Side-chain replacements in a nanobody designed against bacterial thioredoxin

The target, bacterial thioredoxin: MGQLTQITDAVFETEISGDTPVLVDFWAEWCGPCRMVAPVLEQIAVEQSGRIRIVKLNVDENQHTPMHFGVTGIPTMILFKDGQMVERIVGFLPKPQLLKRLEPHLPAVEATEAARKTA

The starting binder, a nanobody numbered sequentially along its chain: QVKLEESGGGLVQAGGSLRLSCAASGRTFSIKAMGWFRQTPGKERELVAAISRSSGITHYADSVKGRFTISRDNAKSTVYLQMNSLKPEDTAVYYCAAPVKGDDFDYWGPGTQVTVSS

The predicted pose of the binder on its target:
């Protein structure tokens, strides 16, 4: 299913330290537009499996990470590559525009990963 | 229970400003966030702005970004909506709301009319 992993302040540094770029979705339960972002991110996570990890961080339950990266409004998405912020997206973007912002930072597509999209 | 009451609505000329207030009373410690919605006749309520009680992190509708500012006073269990550069399309009933039992806004004030004349 397309549910995204939720992470916390405690595990954040480990989660962004891998070889795969990590998109972190900063959200809260009271944020209706954040809930509109979720299905778009779920589609991207399936379609781009192996090229990107997509995780969520609830800003009401985890306040250190948002403060550290200057997140003052939601929805906000930050793409990390090699532990460094390479893209910041504030507000909702439709899937094509979101992919356009992410694509320059992702590793090349492999044929086997494209096949997983239909599972 | 939680009770929400808005104030500060009224008539204002285009380009003008208004400041709305929403006071919460009752079991206010359970409030995670407070927000403002607005509604014109025949349309669904739309979220205008919201603010987290704990973090102060906000959300604004695109139509009001840069013109409206939400703020809070946790000691008074009150949120404010400063509305600047008002346009006739901002005319609506403005509702204060809070998510108390879940992730949806489930407690609502009675609303306050804002009318922006051209």
């Amino acid at each position: 299913m397309g549910q995204l992993t939720q992470i916390t302040d405690a595990v954040f540094e480990t989660e962004i330290s891998g070889d795969t770029p990590v998109l972190v979705d900063f959200w809260a339960e009271w944020c209706g537009p954040c809930r509109m972002v979720a299905p778009v991110l779920e589609q991207i996570a399936v379609e781009q499996s192996g090229r990107i990890r997509i995780v969520k961080l609830n800003v009401d339950e985890n306040q250190h990470t948002p403060m550290h990266f200057g997140v003052t409004g939601i929805p906000t998405m930050i793409l990390f590559k090699d532990g460094q912020m390479v893209e910041r997206i504030v507000g909702f973007l439709p899937k094509p525009q979101l992919l356009k912002r992410l694509e320059p930072h992702l590793p090349a597509v492999e044929a086997t990963e494209a096949a997983r999209k239909t599972a | 229970q939680v009770k929400l009451e808005e104030s500060g609505g009224g008539l204002v000329q285009a380009g003008g400003s208004l400041r709305l207030s929403c006071a919460a009373s009752g079991r206010t410690f359970s409030i995670k966030a407070m927000g403002w919605f607005r509604q014109t006749p025949g349309k669904e309520r739309e979220l205008v702005a919201a603010i987290s009680r704990s973090s102060g992190i906000t959300h604004y509708a695109d139509s009001v970004k840069g013109r409206f500012t939400i703020s809070r006073d946790n000691a008074k269990s009150t949120v404010y909506l400063q509305m600047n550069s008002l346009k006739p399309e901002d005319t609506a009933v403005y509702y204060c709301a809070a998510p108390v039992k879940g992730d949806d806004f489930d407690y609502w004030g009675p609303g306050t009319q804002v009318t922006v004349s051209s």

Every structure and binding outcome here is predicted by computation, not measured.

1. The replacement I57→N, in the binder's CDR2, is predicted to make it bind far worse. I57 lies against target V59, T72, G73 and I74, whereas the variant cannot be placed reliably on the target. A polar amide probably substitutes poorly for a branched hydrocarbon on this largely nonpolar patch. The starting design remains the current lead.

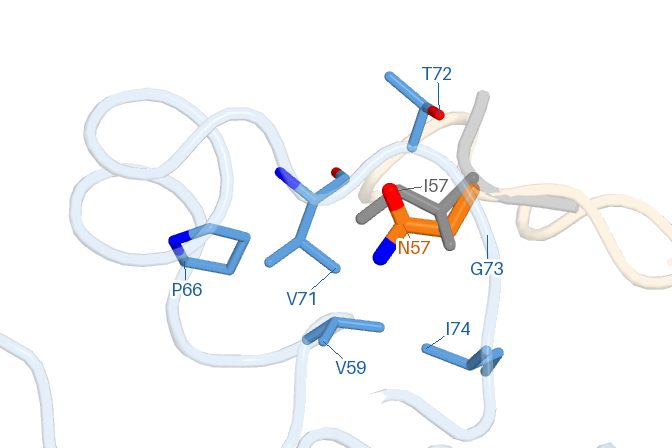
I57→N laid onto the earlier pose near target V59, T72, G73 and I74, with the old side chain gray, the new one orange and target residues blue. Each close-up shows one of several predicted models, with close polar atoms joined by dashes; the text counts only contacts that most of the models share.

2. Grafting S54→E and G56→T (CDR2) and P99→L (CDR3) onto the current lead greatly loosens its predicted grip. S54 hydrogen-bonds to target Q63, which E54 only brushes. Position 56 still grazes target T72, while L99 meets target W30 more fully than proline does. The new carboxylate may be unwelcome near target D60, but the three effects cannot be separated. The lead stands.

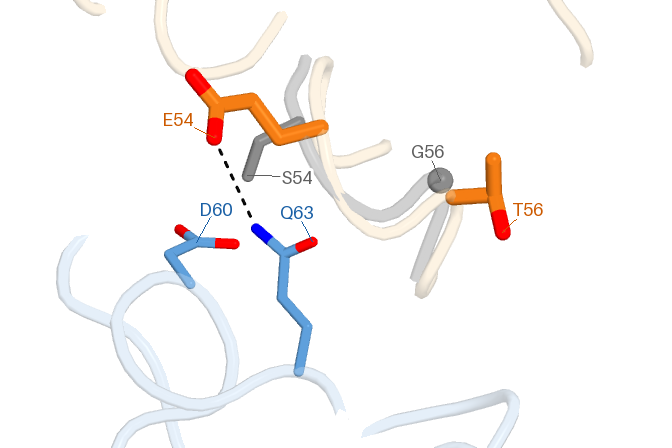
S54→E and G56→T with target D60 and Q63.

3. For A50→Y with I51→A, both in CDR2, the computed effect on binding is strongly unfavorable. A50 touches target W30, I51 has no lasting target contact, and the variant finds no dependable pose. Tyrosine may crowd the tryptophan, or trimming I51 may weaken the loop's support. Neither is kept.

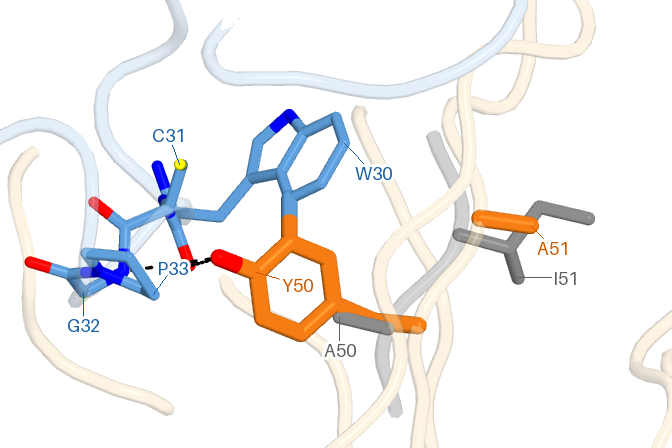
A50→Y and I51→A with target W30, C31, G32 and P33.

4. Together, I51→L and S54→N leave the modelled hold on the target much looser than the current lead's, and both are dropped. The binding geometry becomes uncertain, so no successor to the hydrogen bond from S54 to target Q63 can be identified. The contacts do not explain so large a loss from such conservative replacements.

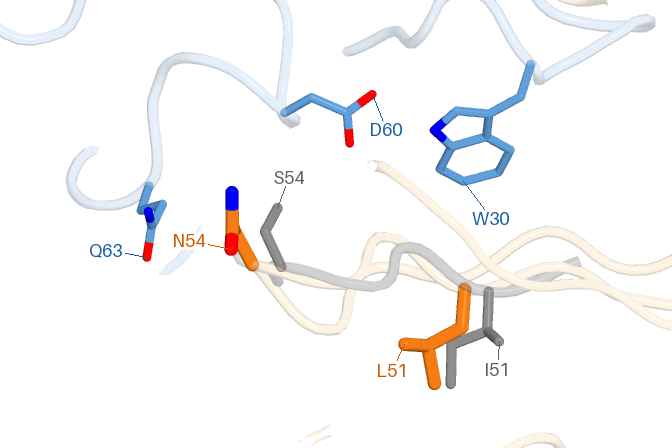
I51→L and S54→N with target W30, D60 and Q63.

5. Combining S52→Y (CDR2) with P99→M and D104→E (CDR3) is expected to make the nanobody bind far worse. In the lead, S52 touches target W30 and hydrogen-bonds to target D60, P99 skims W30, and D104 forms a salt bridge with target R35. No credible pose survives. A ring may not fit the serine's space, though the other replacements could contribute. All are discarded.

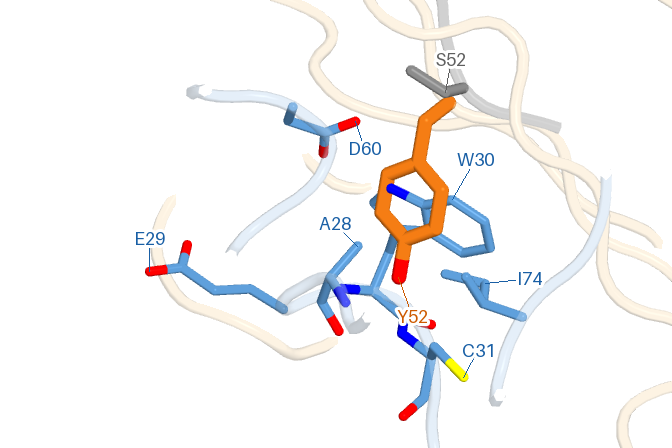
S52→Y laid onto the earlier pose, near target E29, W30 and D60.

6. Adding G56→H, D103→R and D104→Q loosens the predicted grip, so the lead is retained. H56 grazes target M67, V71 and T72. R103 forms salt bridges with target E29 and E61, but the links from D103 and D104 to target R35 disappear. Binder R53 and T58 gain hydrogen bonds to the target backbone, while S52 loses target W30 and D60, and S54 loses its bond to target Q63. The new charge pairs apparently do not repay these losses.

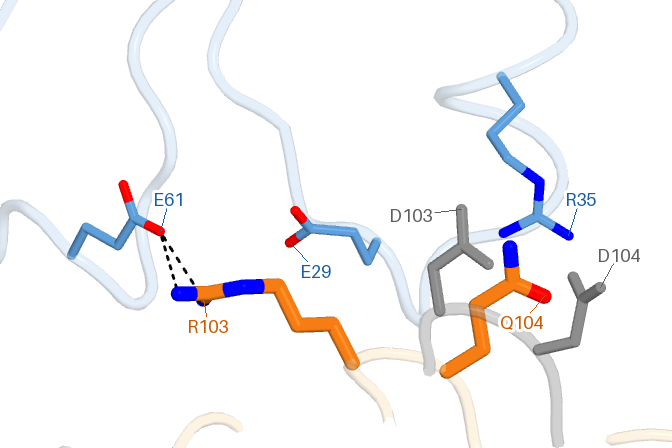
D103→R and D104→Q with target E29, R35 and E61.

7. For S55→R (CDR2) with F105→Y (CDR3), the computed effect on binding is roughly null. R55 keeps the serine's contact with target Q63 and reaches target M67. Y105 stays against target W30 and adds a hydrogen bond to its backbone, while binder H59 picks up target C31. However, S52 and S54 lose their hydrogen bonds to target D60 and Q63. Gains and losses may cancel, and the lead is unchanged.

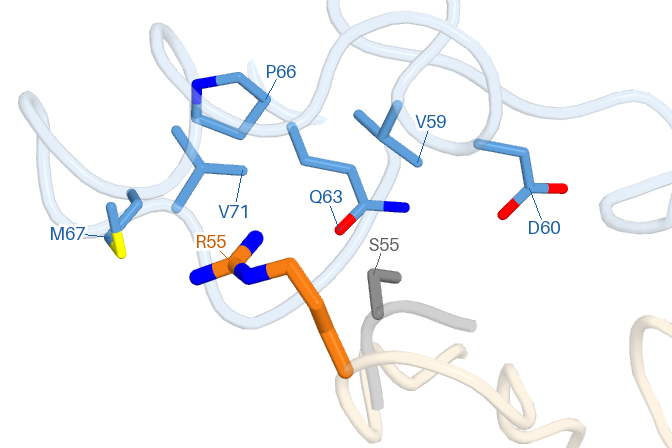
S55→R with target D60, Q63 and M67.

8. H59→F, in CDR2, leaves the predicted hold tighter. Histidine touches target P33 and hydrogen-bonds to the backbone of target I74. Phenylalanine gives up that bond but rests against both P33 and target P75, and proline rings are good partners for an aromatic face. Binder T58 gains a hydrogen bond to the backbone of target T72, while S54 loses its bond to target Q63. Nonpolar packing seems the better use of position 59, and this variant becomes the current lead.

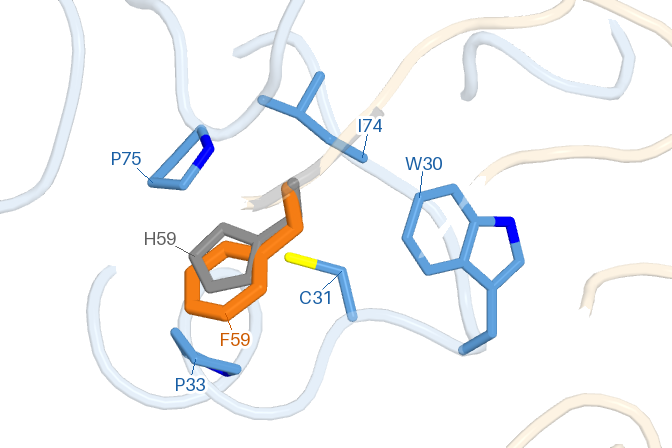
H59→F with target P33, I74 and P75.

9. S55→G is predicted to make the nanobody bind far worse and is not kept. The serine's contact with target Q63 vanishes, as does the hydrogen bond from S52 to target D60. Target R35 trades a hydrogen bond with the D103 backbone for a salt bridge with D104. Glycine removes a side chain and adds flexibility, which may unsettle CDR2.

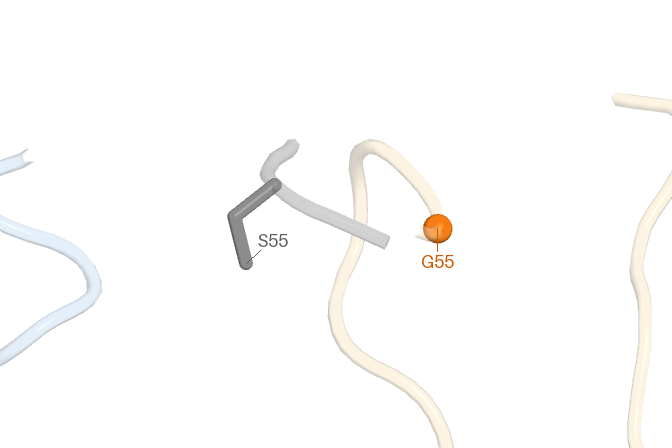
S55→G with the old binder laid onto the new pose, and no target residue near enough to draw.

10. Grafting I57→T onto the current lead leaves its modelled grip about the same. Threonine keeps target V59, G73 and I74 but loses T72, and S55 gains a hydrogen bond to target D60. Unlike the asparagine of round 1, threonine branches at the beta carbon as isoleucine does, which suggests that shape matters here. The lead keeps I57.

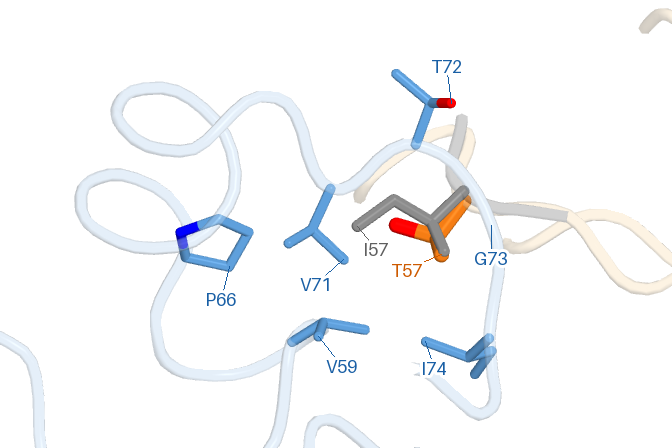
I57→T with target V59, T72, G73 and I74.

11. For S55→R alone, the computed effect is unfavorable. Arginine again spans target Q63 and M67, and S52 again loses its hydrogen bond to target D60. Binder F59 gains target C31, and target R35 switches from the D103 backbone to D104. The longer reach seems a poor exchange for the bond to D60, so S55 stays.

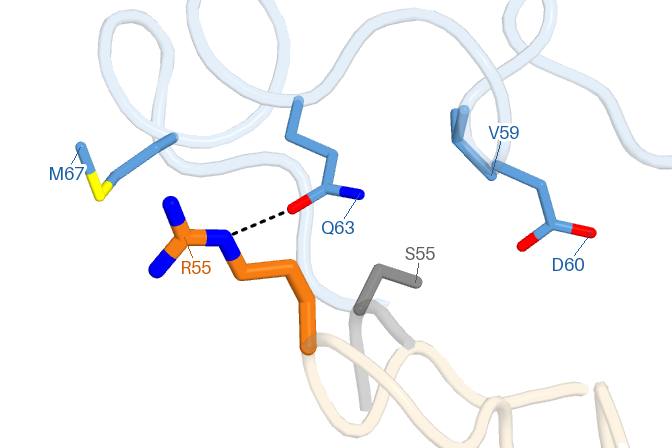
S55→R with target V59, D60, Q63 and M67.

12. G102→V, in CDR3, leaves the predicted hold looser and is set aside. Valine presses against target E29, which glycine merely skims. The contacts alone do not account for the loss. Valine may restrict the loop's backbone or put a nonpolar group too near a charge.

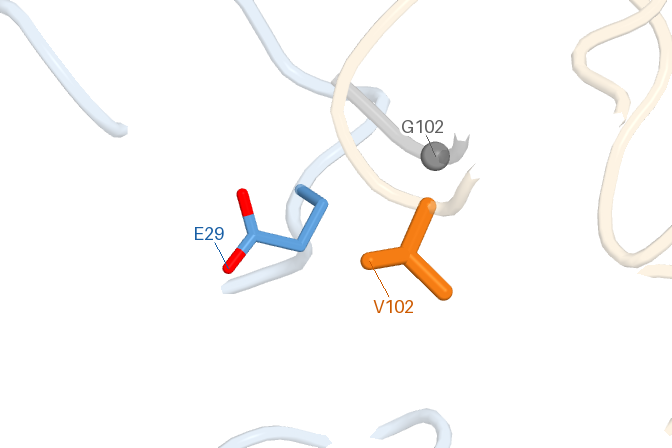
G102→V with target E29.

13. A50→S with F59→I is expected to make the nanobody bind far worse. S50 retains only a faint contact with target W30. I59 touches target W30, C31, P33 and I74 but loses P75, and D104 gains a salt bridge with target R35. Poorer nonpolar cover of the tryptophan and loss of the aromatic ring are both plausible causes. The lead stands.

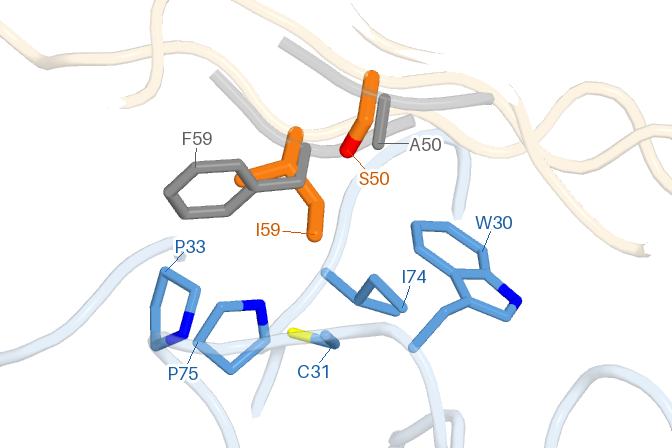
A50→S and F59→I with target W30, P33, I74 and P75.

14. Introducing A33→G into CDR1 greatly loosens the modelled grip. Alanine's methyl group rests against target W30, which glycine scarcely reaches. That one methyl probably completes the tryptophan's pocket, and it may also steady the backbone. A33 is retained.

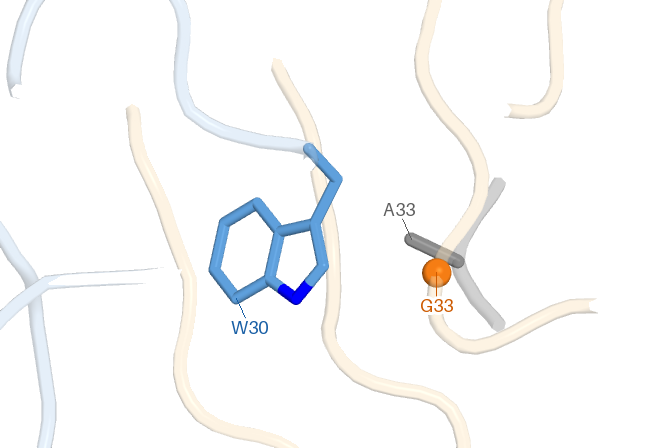
A33→G with target W30.

15. For S52→M, S55→A and F105→I together, the computed effect is strongly unfavorable. The original side chains engage target W30, D60 and Q63, but the variant has no trustworthy placement. As in round 5, a large residue at 52 accompanies a lost pose, although neither round isolates it. None is carried forward.

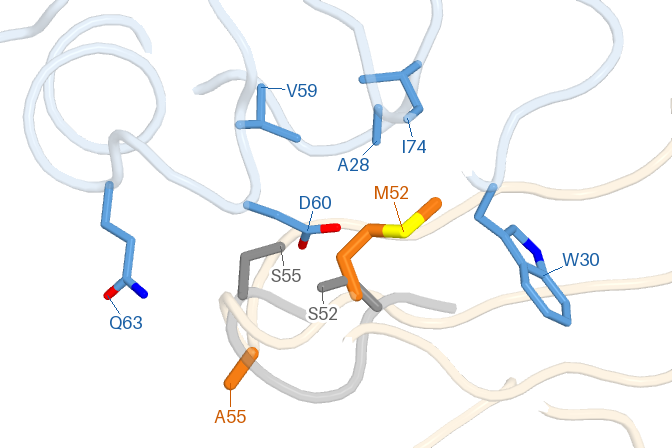
S52→M and S55→A with target W30, D60 and Q63.

16. S54→R with I57→F leaves the predicted hold looser. Arginine, like serine, only brushes target D60 and Q63. F57 keeps target V59 and T72 but exchanges G73 and I74 for P66 and V71. S55 gains contact and a hydrogen bond with D60, and target R35 again switches from D103 to D104. The ring may be too large for the isoleucine's niche. The lead is unchanged.

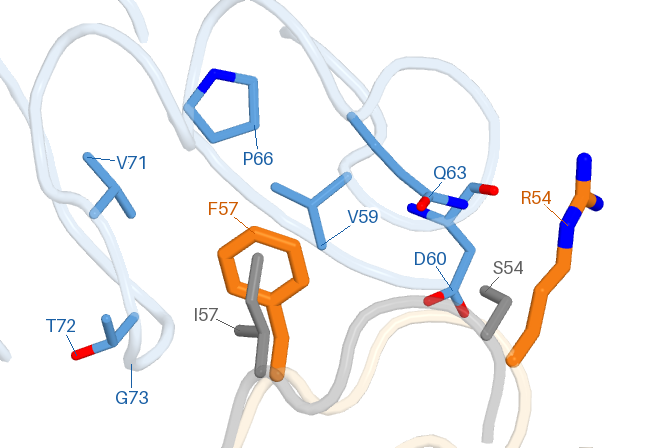
S54→R and I57→F with target V59, D60, Q63, P66 and V71.

17. A50→I with F105→Y is predicted to make the nanobody bind better. I50 offers target W30 more nonpolar surface than alanine, and the Y105 hydroxyl hydrogen-bonds to the W30 backbone. Binder D103 gives up packing against target E29 and its hydrogen bond to target R35, gaining a backbone-to-backbone bond with E29 and contact with W30. S55 gains a hydrogen bond to target D60. A better enclosed tryptophan is the likely benefit, though neither replacement is tested alone. Both enter the current lead.

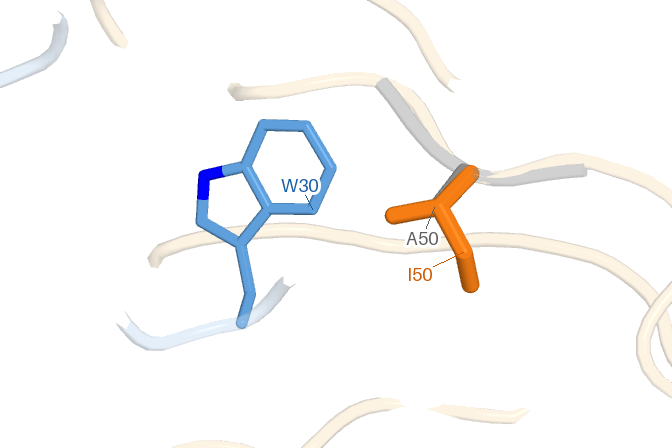
A50→I with target W30.

18. Grafting S54→I, I57→V and V100→L onto the current lead improves its predicted grip. I54 settles against target D60, which serine only brushes, and S55 also closes on D60. V57 loses target T72 but keeps V59, G73 and I74, preserving the beta-branched shape. Position 100, in CDR3, has no persistent target contact before or after. Snugger CDR2 packing may explain the gain, but the credit cannot be divided. All three are kept.

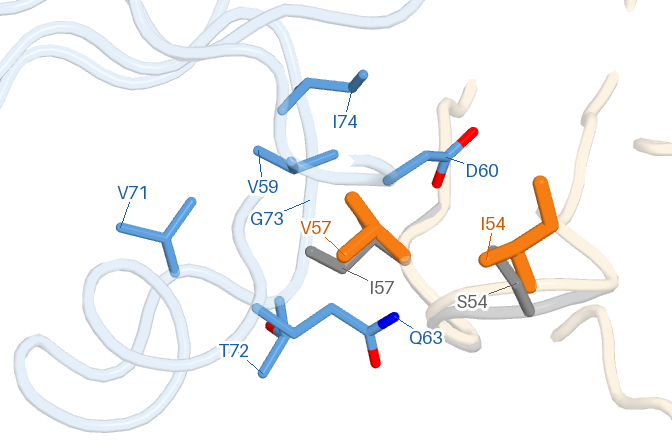
S54→I and I57→V with target V59, D60, G73 and I74.

The best design overall carries A50→I, S54→I, I57→V, H59→F, V100→L and F105→Y. It has a confidently modelled interface and is predicted to bind far better than the start.

Its sequence: QVKLEESGGGLVQAGGSLRLSCAASGRTFSIKAMGWFRQTPGKERELVAIISRISGVTFYADSVKGRFTISRDNAKSTVYLQMNSLKPEDTAVYYCAAPLKGDDYDYWGPGTQVTVSS

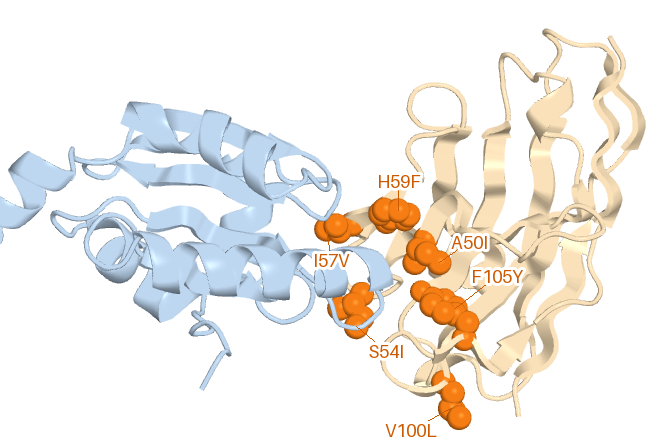
The final complex, with the target pale blue, the binder pale orange and side chains that differ from the start as orange spheres.

The predictions favor a binder that encloses target W30. That means a methyl group at binder position 33, a medium aliphatic side chain at 50, a small serine at 52 that also hydrogen-bonds to target D60, and a tyrosine at 105 that reaches the W30 backbone. Target P33 and P75 suit phenylalanine at 59, with framework L47 also touching P33. The patch of target V59, G73 and I74 prefers a beta-branched residue at 57, beside the backbone pairing of binder T58 with target T72 and I74. Serine at 55 serves target D60 and Q63, isoleucine is accommodated at 54, and binder D103 supplies an acidic partner for target R35.

The predictions argue against glycine at 33 or 55, asparagine at 57, arginine at 55 and valine at 102. With less certainty, because they appear only in combinations, they also disfavor bulky residues at 52, serine or tyrosine at 50, a ring at 57, and removal of the CDR3 acids.